Designing a minibinder against an NrtR winged helix protein

The target is a bacterial NrtR DNA-binding winged helix domain-containing protein, or possibly one domain of it: MTIGFAHAELIAVLVAVTGGEPRVMTIRSGEALPSGPFEMGHRTLQSGLREWVQEQTGHPVGYLEQLYTFADRDRNTEILGGRTISISYLGLVREQAARGAGGPAWHGWYSYFPWEDWRAGRPAVLDDIVAHLVAWTKRDRVRQEERLRRVNFAFGSGELAWNEDLVLQRYEILYEAGLVKEAGCPPEVNCGRPMFADHRRILATGIARLRAKIKYRPVVFELMPASFTLLQLQRSVEALAGLTLHKQNFRRLIEQQELVEETGDTTSETGGRPAKLFRYRSEDREYESQI

The starting design is a minibinder of 89 residues: GKSFSDFFKDEDSVDKFFDSLDDFFNSIDDDMSREEVREEFLKILEKYINPEYKELAKEILEDLFEEYDDFADIIVRFLLALAAEAEKQ

Here is the predicted structure of the unmutated complex.
């Protein structure tokens, strides 16, 4: 180890969609993300992380995208001394069985963020959460208006609509208000499952990044099998966004973007109607068809 | 002894340096050349670094740019090298 009082931690946010549920790879019975210290023997940040993921989970990892690097985000740094440099990566994988020294397991990410799942309408947990947030805004008369504006913006209340991208901002307000277990959540509030150190904040960052990316990039196809129905694709996008989408509008968008093509196959059926199978249209194939 | 913050002009400069670094790291794209990334990082560093340590910091950074290709790797290693230097005090 080349550092004496500053530490660098490598952290992986590995995401899959399985059975319509967005899930994250965890270690320590869901208490942590795959992670370990950056060590002098590591050739690169990413290769060091890949070694920790292999040891702890045994799960294959393909391309890793750097989620971002931050220092001074350890909320316990003042208590423990020193700065911690956290380097996190986002990976999109297809879920497989995992075995390793870390006690790996896949957990639904909405177990950590129950207020983020609007697929069945506004989550009931938000009633208690918003009530506690409003009480929190009143505890500081000097900051009351500023805090209420932040709550309304992040949680889509007052005159503002819910913005699914604000996952990190919502978690940070909840932490500041003491409404997540990492910050002392009241026993009567469903504040989701806690994680070790800053890992739930890092997971929130990864979810926010994915929700933003699925609007502009075909990243969802990294999560899909080689062939799929449009309904399977729609359900995966809905799972990641935590929202339902209008079926006809979704189909038009996918067709308009020309991101998928029919395989020519349908699902086999014994008493139901066949569904067309599609595959992601690669850039190489699209480029060649345009020449 | 010395702390990591002693390499910077003052305690506010440490916070501003990391804010600028977060912005810079997220702004790097495929179109930026190696020299452009180095120059932009140096501008951020010179803005907040304690002048007493400017030459040391530049030497460390130059060595890392010679040895490593990945910018995130270089920046993280630079920060750890400064932290290690503070501990020697």
């Amino acid at each position: 180890m080349t550092i004496g009082f500053a530490h660098a931690e490598l952290i992986a946010v590995l995401v899959a969609v399985t059975g319509g549920e967005p899930r994250v790879m965890t270690i320590r019975s869901g208490e942590a993300l795959p992670s370990g210290p950056f060590e002098m023997g590591h050739r690169t940040l990413q290769s060091g992380l890949r070694e920790w993921v292999q040891e702890q989970t045994g799960h294959p990892v393909g391309y890793l995208e750097q989620l971002y690097t931050f220092a001074d985000r350890d909320r316990n740094t003042e208590i423990l001394g020193g700065r911690t440099i956290s380097i996190s990566y986002l990976g999109l994988v297809r879920e497989q069985a995992a075995r390793g020294a870390g006690g790996p397991a896949w957990h639904g990410w909405y177990s950590y963020f129950p207020w983020e799942d609007w697929r069945a309408g506004r989550p009931a947990v938000l009633d208690d959460i918003v009530a506690h947030l409003v009480a929190w805004t009143k505890r500081d008369r000097v900051r009351q208006e500023e805090r209420l504006r932040r709550v309304n913006f992040a949680f889509g209340s007052g005159e503002l609509a819910w913005n699914e991208d604000l996952v990190l901002q919502r978690y940070e307000i909840l932490y500041e208000a003491g409404l997540v277990k990492e910050a002392g959540c009241p026993p009567e509030v469903n504040c989701g499952r806690p994680m070790f150190a800053d890992h739930r904040r890092i997971l929130a960052t990864g979810i926010a990044r994915l929700r933003a990316k699925i609007k502009y990039r075909p990243v969802v196809f990294e999560l899909m099998p080689a062939s799929f129905t449009l309904l399977q694709l729609q359900r995966s996008v809905e799972a990641l966004a935590g929202l339902t989408l209008h079926k006809q509008n979704f189909r038009r968008l996918i067709e308009q973007q020309e991101l998928v093509e029919e395989t020519g196959d349908t699902t086999s059926e014994t008493g139901g109607r066949p569904a067309k199978l599609f595959r992601y249209r690669s850039e190489d194939r699209e480029y060649e068809s345009q020449i | 002894g010395k702390s990591f913050s002693d390499f910077f002009k003052d305690e506010d400069s440490v916070d501003k340096f990391f804010d600028s670094l977060d912005d810079f790291f997220n702004s790097i794209d495929d179109d930026m050349s190696r020299e452009e990334v180095r120059e932009e990082f140096l501008k951020i560093l010179e803005k907040y670094i304690n002048p007493e340590y400017k030459e040391l910091a530049k030497e460390i950074l130059e060595d890392l740019f010679e040895e490593y290709d990945d910018f995130a790797d270089i920046i993280v290693r630079f920060l750890l090298a400064l932290a290690a230097e503070a501990e020697k005090q």

The site combines hydrophobic side chains on the target's strands (Phe5, Ile85, Ile87) and nearby (Phe38, Leu45) with charged groups and exposed loop backbone. From the binder's fourth helix, Asp73, Val76, Leu79, Leu80 and Ala83 lie against the hydrophobic surface, while Arg77 reaches the loop carrying target His42 and Arg43. From its first helix, Asp15 and Phe18 meet target Arg83, and near its N terminus Phe4 rests on target Phe5. All structures and binding effects here are computed rather than measured, however plausible they seem. Every mutation is in the binder, and each variant is compared with the working design, the best one so far.

Is the interaction with the target likely to be reinforced by Arg77Asp? No, it is predicted to be severely undermined. Arg77 lies against target Phe38 and hydrogen bonds to the backbone of target His42 and Arg43. Aspartate is much shorter and cannot donate hydrogen bonds to backbone carbonyls, which may explain the loss, although the variant cannot be placed reliably enough to read its contacts. The starting sequence remains the working design.

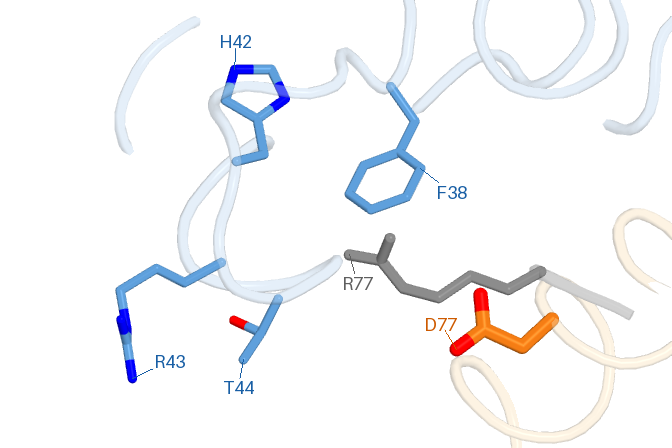
Arg77Asp is shown with the old side chain in gray, the new one in orange, and target Phe38, His42, Arg43 and Thr44 in blue. Throughout, dashed lines are the polar contacts of just the one model drawn; the discussion ignores those that don't recur across predictions.

Would Ala83Asn be a step backward for this binder? No, it is a predicted step forward. Alanine only touches target Phe5, whereas asparagine keeps that contact and adds a hydrogen bond to the backbone of target Ala6. The binder also shifts, and its Phe4 and Ser5 form backbone-to-backbone hydrogen bonds with target Gly4 and Ile3, respectively. A small amide seems well suited to this exposed stretch of strand. Ala83Asn joins the working design.

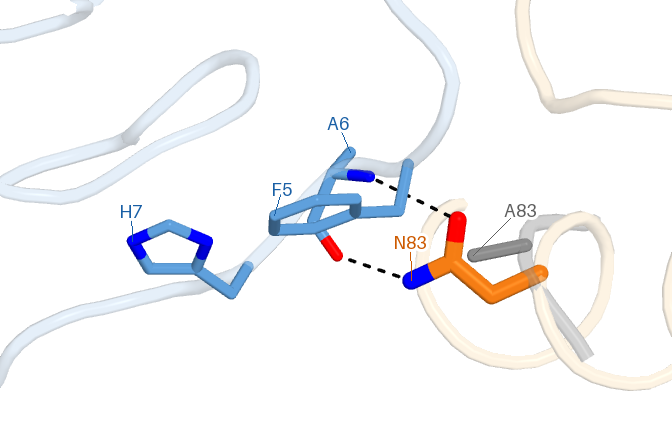
Ala83Asn is shown beside target Phe5, Ala6 and His7, with the old binder laid onto the new pose.

How would you characterise the binding outcome of Arg77Tyr? Predicted binding is greatly impaired. In the working design, Arg77 bonds to the backbone of target Met40, His42 and Arg43. Tyrosine still leans on target Phe38 but keeps only the bond to Arg43. The binder moves, and the backbone pairing of its Phe4 and Ser5 comes apart. A single hydroxyl on a rigid ring probably cannot replace arginine's spread of donors, so Arg77 stays.

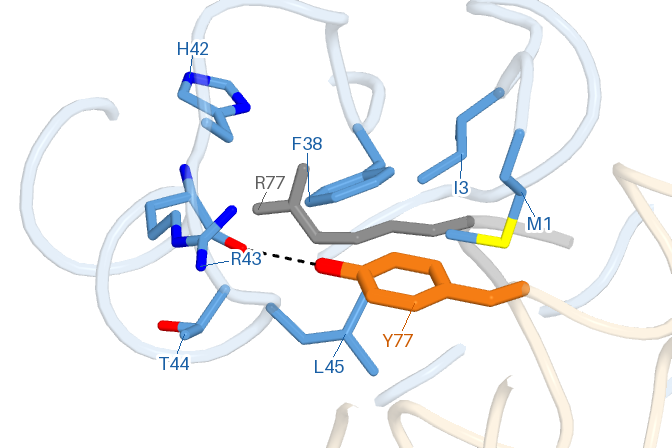
Arg77Tyr is shown among target residues including Phe38, His42, Arg43, Thr44 and Leu45.

Are Glu11Ala and Phe18Gln together likely to reinforce the interaction? No, the prediction is that they undermine it. Glu11 contacts target Met1 and hydrogen bonds to target Thr2, while alanine finds no lasting partner. Phe18 packs against target Arg83 and Ile85, and glutamine trades this for hydrogen bonds to target Arg83 and the Ala71 backbone. New polar bonds may not repay lost hydrophobic packing, but either mutation could be responsible. Neither is kept.

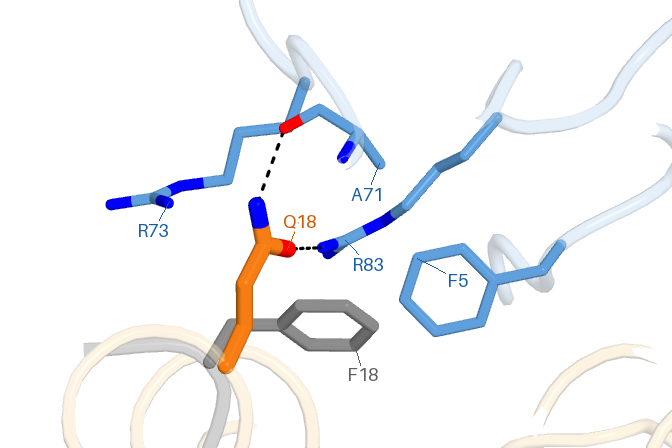
Phe18Gln is shown near target Phe5, Ala71, Arg73 and Arg83, with the old binder laid onto the new pose.

Would Ser3Ala with Phe18Leu set this binder back? Yes, modelled binding worsens. Position 3 loses its contact with target Gly4. Leucine only grazes target Phe70 and Arg83, where phenylalanine sits firmly against target Arg83 and Ile85, and the binder's N-terminal backbone pairing is lost too. Hydrophobicity alone may be insufficient at position 18, though the two mutations are not separated here. The working design is unchanged.

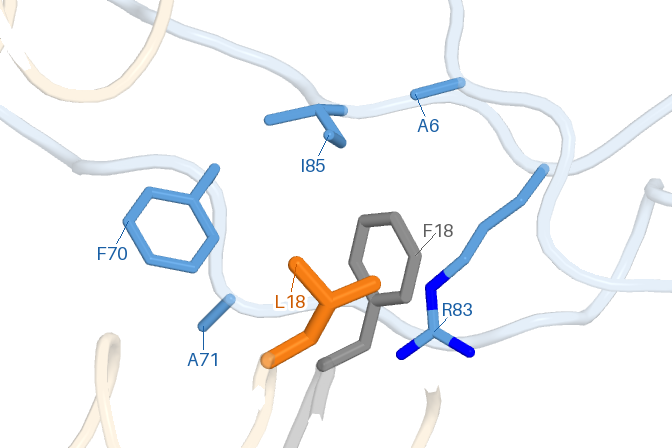
Phe18Leu is shown with target Ala6, Phe70, Ala71, Arg83 and Ile85.

What binding outcome would you expect from Val76Tyr? Computed binding is greatly impaired. Val76 nestles among target Ala8, Phe38 and Leu45, and with tyrosine there the binder has no dependable placement on the target. The likely reason is that a large ring with a polar tip does not fit this snug hydrophobic space. Valine is retained.

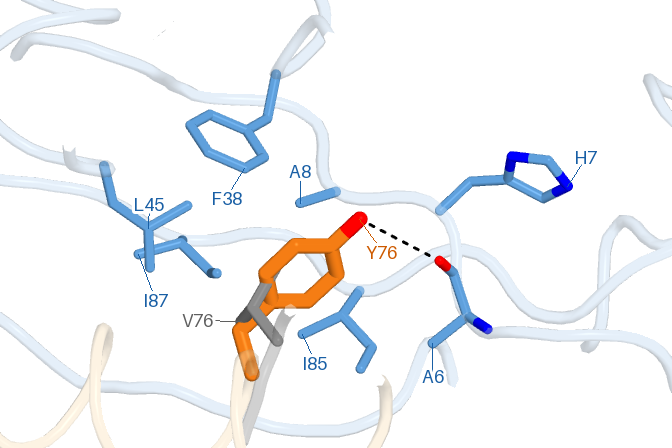
Val76Tyr is shown among target residues including Ala8, Phe38, Leu45, Ile85 and Ile87.

Is the interaction likely to be reinforced by Ser3Ala with Leu80Met? No, it is predicted to stay much as it is. Methionine keeps leucine's contacts with target Phe38 and Met40 and also reaches target Glu39, while position 3 again lets go of target Gly4 and the N-terminal backbone pairing disappears. Since Ser3Ala is tolerated here, Phe18Leu becomes the likelier cause of the earlier decline, unless methionine is offsetting a cost. The pair is not carried forward.

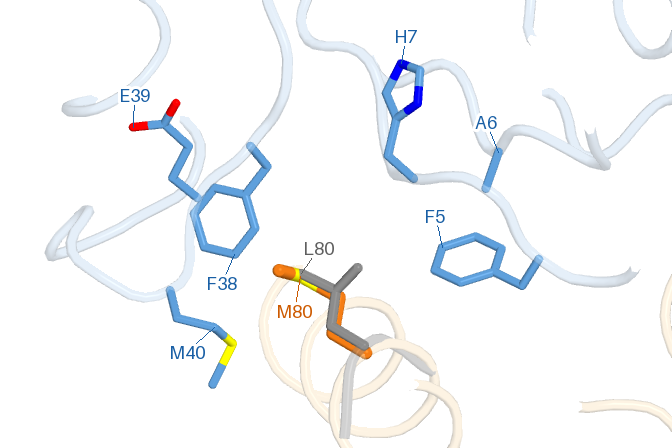
Leu80Met is shown with target residues including Phe5, Phe38, Glu39 and Met40.

Would Ala72Met with Val76Ile be a step backward? No, the prediction is more like standing still. Ala72 only brushes target Leu45 and Gln66, while methionine settles against target Leu45 and Thr69. Isoleucine keeps valine's partners and adds target Ile85 and Ile87, so position 76 appears to accept a slightly larger aliphatic group. The extra packing brings no clear gain, perhaps because the backbone bonds of binder Phe4 and Ser5 are lost. Neither mutation is adopted.

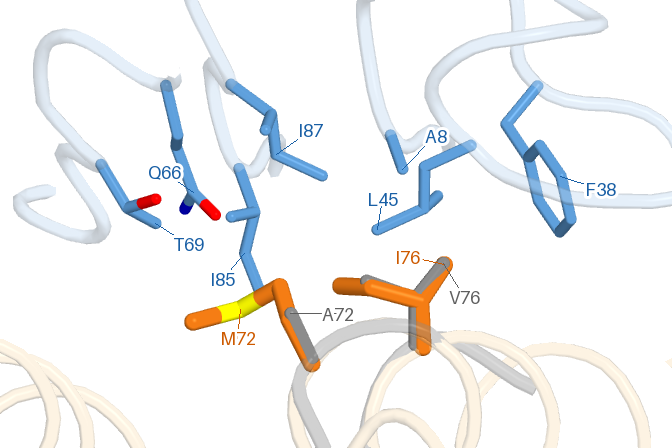
Val76Ile and Ala72Met are shown with target Ala8, Phe38, Leu45, Gln66, Thr69, Ile85 and Ile87.

How would you characterise the outcome of Arg77Asn with Asn83Ile? Binding is predicted to be greatly impaired. Arg77 holds target Phe38 and the neighbouring loop backbone, and Asn83 holds target Phe5 and the Ala6 backbone. Neither replacement keeps a stable contact, and the binder shifts. Asparagine is probably too short to reach the loop, while isoleucine has no side-chain group for hydrogen bonding. Their shares of the loss are unknown, and both are discarded.

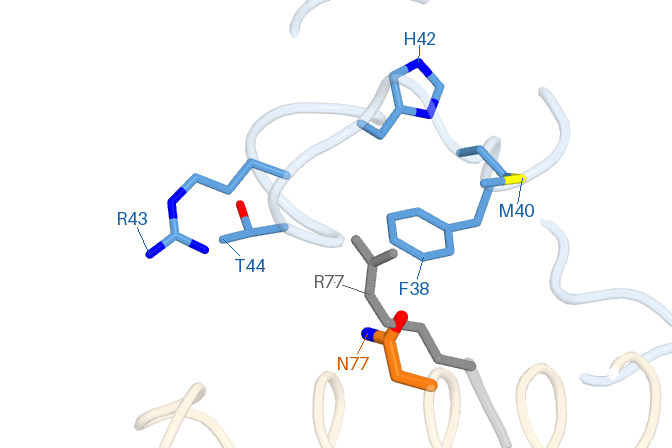
Arg77Asn is shown with target Phe38, Met40, His42, Arg43 and Thr44.

Are Asp22Ala and Phe25Met together likely to reinforce the interaction? Yes, it is predicted to be strongly reinforced. Asp22 hydrogen bonds to the backbone of target Ala71 but also lies against target Asp72, another negative charge. Alanine rests on target Thr69 instead, and methionine keeps the Thr69 contact that Phe25 makes. Binder Asn26 exchanges a hydrogen bond to target Tyr68 for one to the Thr69 backbone.

Removing a carboxylate from the interface may ease repulsion and the cost of shedding water, while flexible methionine may let the helix seat better. Binder Asp19 now comes close to target Asp72, however, so any charge relief looks incomplete, and neither mutation can be credited alone. Both enter the working design.

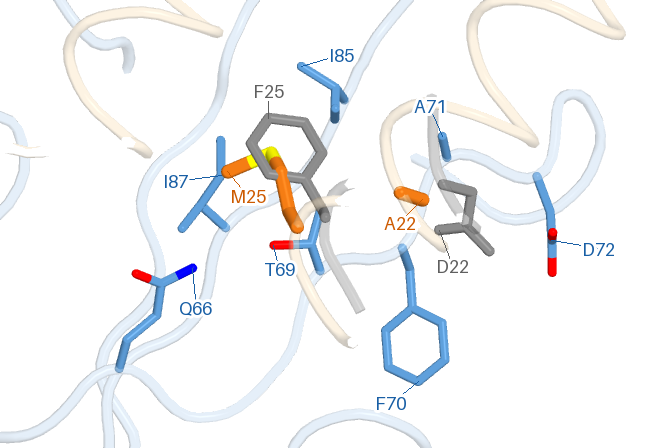
Asp22Ala and Phe25Met are shown with target residues including Thr69, Phe70, Ala71 and Asp72.

Would Asp15Glu with Asn83Ala be a step backward? Yes, computed binding worsens sharply. Glutamate preserves the salt bridges that Asp15 makes with target Arg73 and Arg83. Alanine at binder position 83 gives up the hydrogen bond to the target Ala6 backbone and scarcely reaches target Phe5 and Ala6, and binder Phe4 loses its backbone bond to target Gly4. Given the earlier gain from Ala83Asn alone, the reversal probably contributes, though a cost from glutamate cannot be excluded. The working design stands.

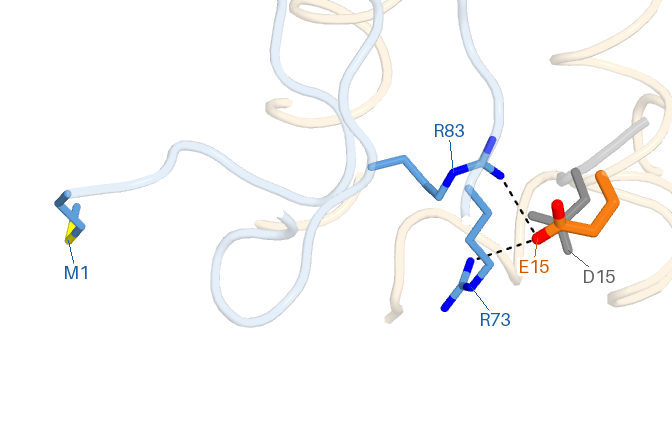
Asp15Glu is shown with target Met1, Arg73 and Arg83.

What is the binding outcome of Phe4Gln with Asn26Val? Modelled binding is greatly impaired. Phe4 packs against target Ile3, Phe5 and Ala6 while its backbone pairs with target Ile3 and Gly4. Glutamine touches only target Phe5, bonding to its backbone, and binder Ser5 loses its bonds to target Ile3. Valine keeps Asn26's contact with target Tyr68 but loses the packing and hydrogen bond at target Thr69. Either set of losses could account for the result, and neither mutation is kept.

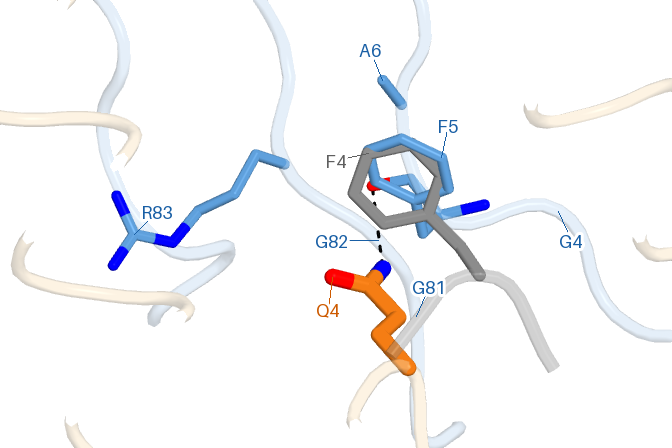
Phe4Gln is shown near target residues including Gly4, Phe5, Ala6 and Arg83, with the old binder laid onto the new pose.

Is the interaction likely to be reinforced by Phe18Ile with Arg77Lys? No, it is expected to be undermined. Isoleucine still meets target Arg83 and Ile85 but misses target Ala71. Lysine keeps the contact with target Phe38 and the bond to the Arg43 backbone, but not the bond to target His42. Both mutations preserve chemical character, which suggests that shape and donor arrangement matter at one or both positions. Phe18 and Arg77 remain.

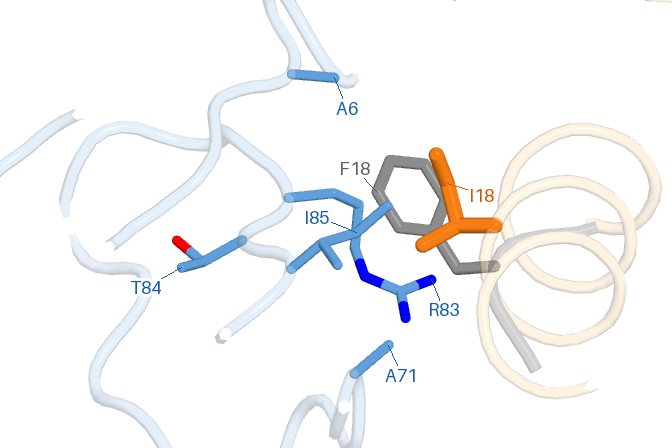
Phe18Ile is shown with target Ala6, Ala71, Arg83, Thr84 and Ile85.

Would Val14Ile with Leu21Ile set the binder back? No, predicted binding more or less stands still. Isoleucine at position 14 firms up a glancing contact with target Ile3, while position 21 only skims target Ile85 with either side chain. Elsewhere, binder Leu79 gains contact with target Ile85 and binder Phe4 loses its backbone bond to target Gly4. The mutated positions seem peripheral enough to tolerate similar side chains, and the pair is not adopted.

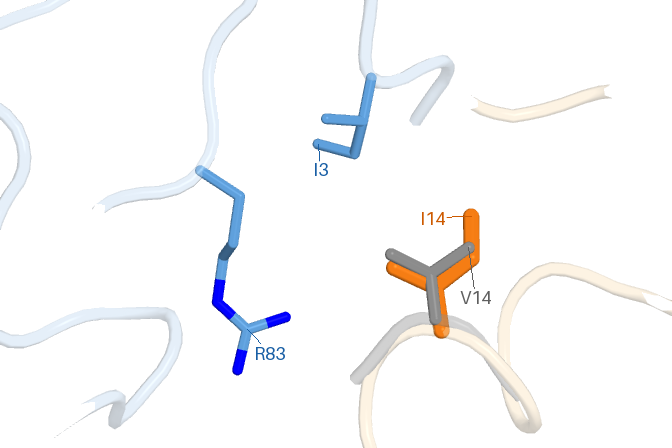
Val14Ile is shown with target Ile3 and Arg83.

The best design overall carries Asp22Ala, Phe25Met and Ala83Asn. Its interface is modelled with confidence, and it is predicted to bind far better than the starting design.

Its sequence is: GKSFSDFFKDEDSVDKFFDSLADFMNSIDDDMSREEVREEFLKILEKYINPEYKELAKEILEDLFEEYDDFADIIVRFLLALNAEAEKQ

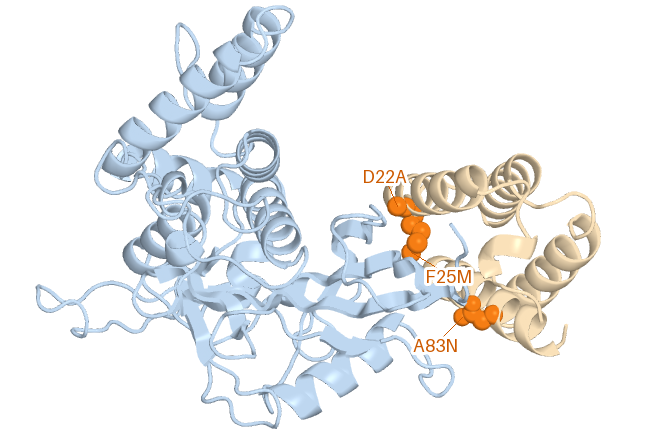
The whole final complex is shown with the target in pale blue, the binder in pale orange, and the side chains that differ from the start as orange spheres.

For this target, the predictions favor a binder that combines close hydrophobic packing with hydrogen bonds to exposed backbone. On the binder's fourth helix, that means arginine at 77 for the loop around target His42 and Arg43, and asparagine at 83 for the backbone of target Ala6. Position 76 suits a compact aliphatic residue such as valine or isoleucine, and position 80 accepts leucine or methionine against target Phe38 and Met40.

The evidence for the rest of the binder comes from paired mutations and is less specific. It favors phenylalanine at 4 along the target's N terminus and at 18 against target Arg83 and Ile85, with aspartate retained at 15 facing target Arg73 and Arg83. Around target Thr69, it favors alanine at 22 together with methionine at 25, and asparagine at 26. The predictions argue against replacing Arg77, putting a bulky ring at 76 or removing the amide at 83, and more tentatively against an acid at 22 or a smaller side chain at 4 or 18. Extra packing offers little predicted benefit when backbone hydrogen bonds are lost along the way.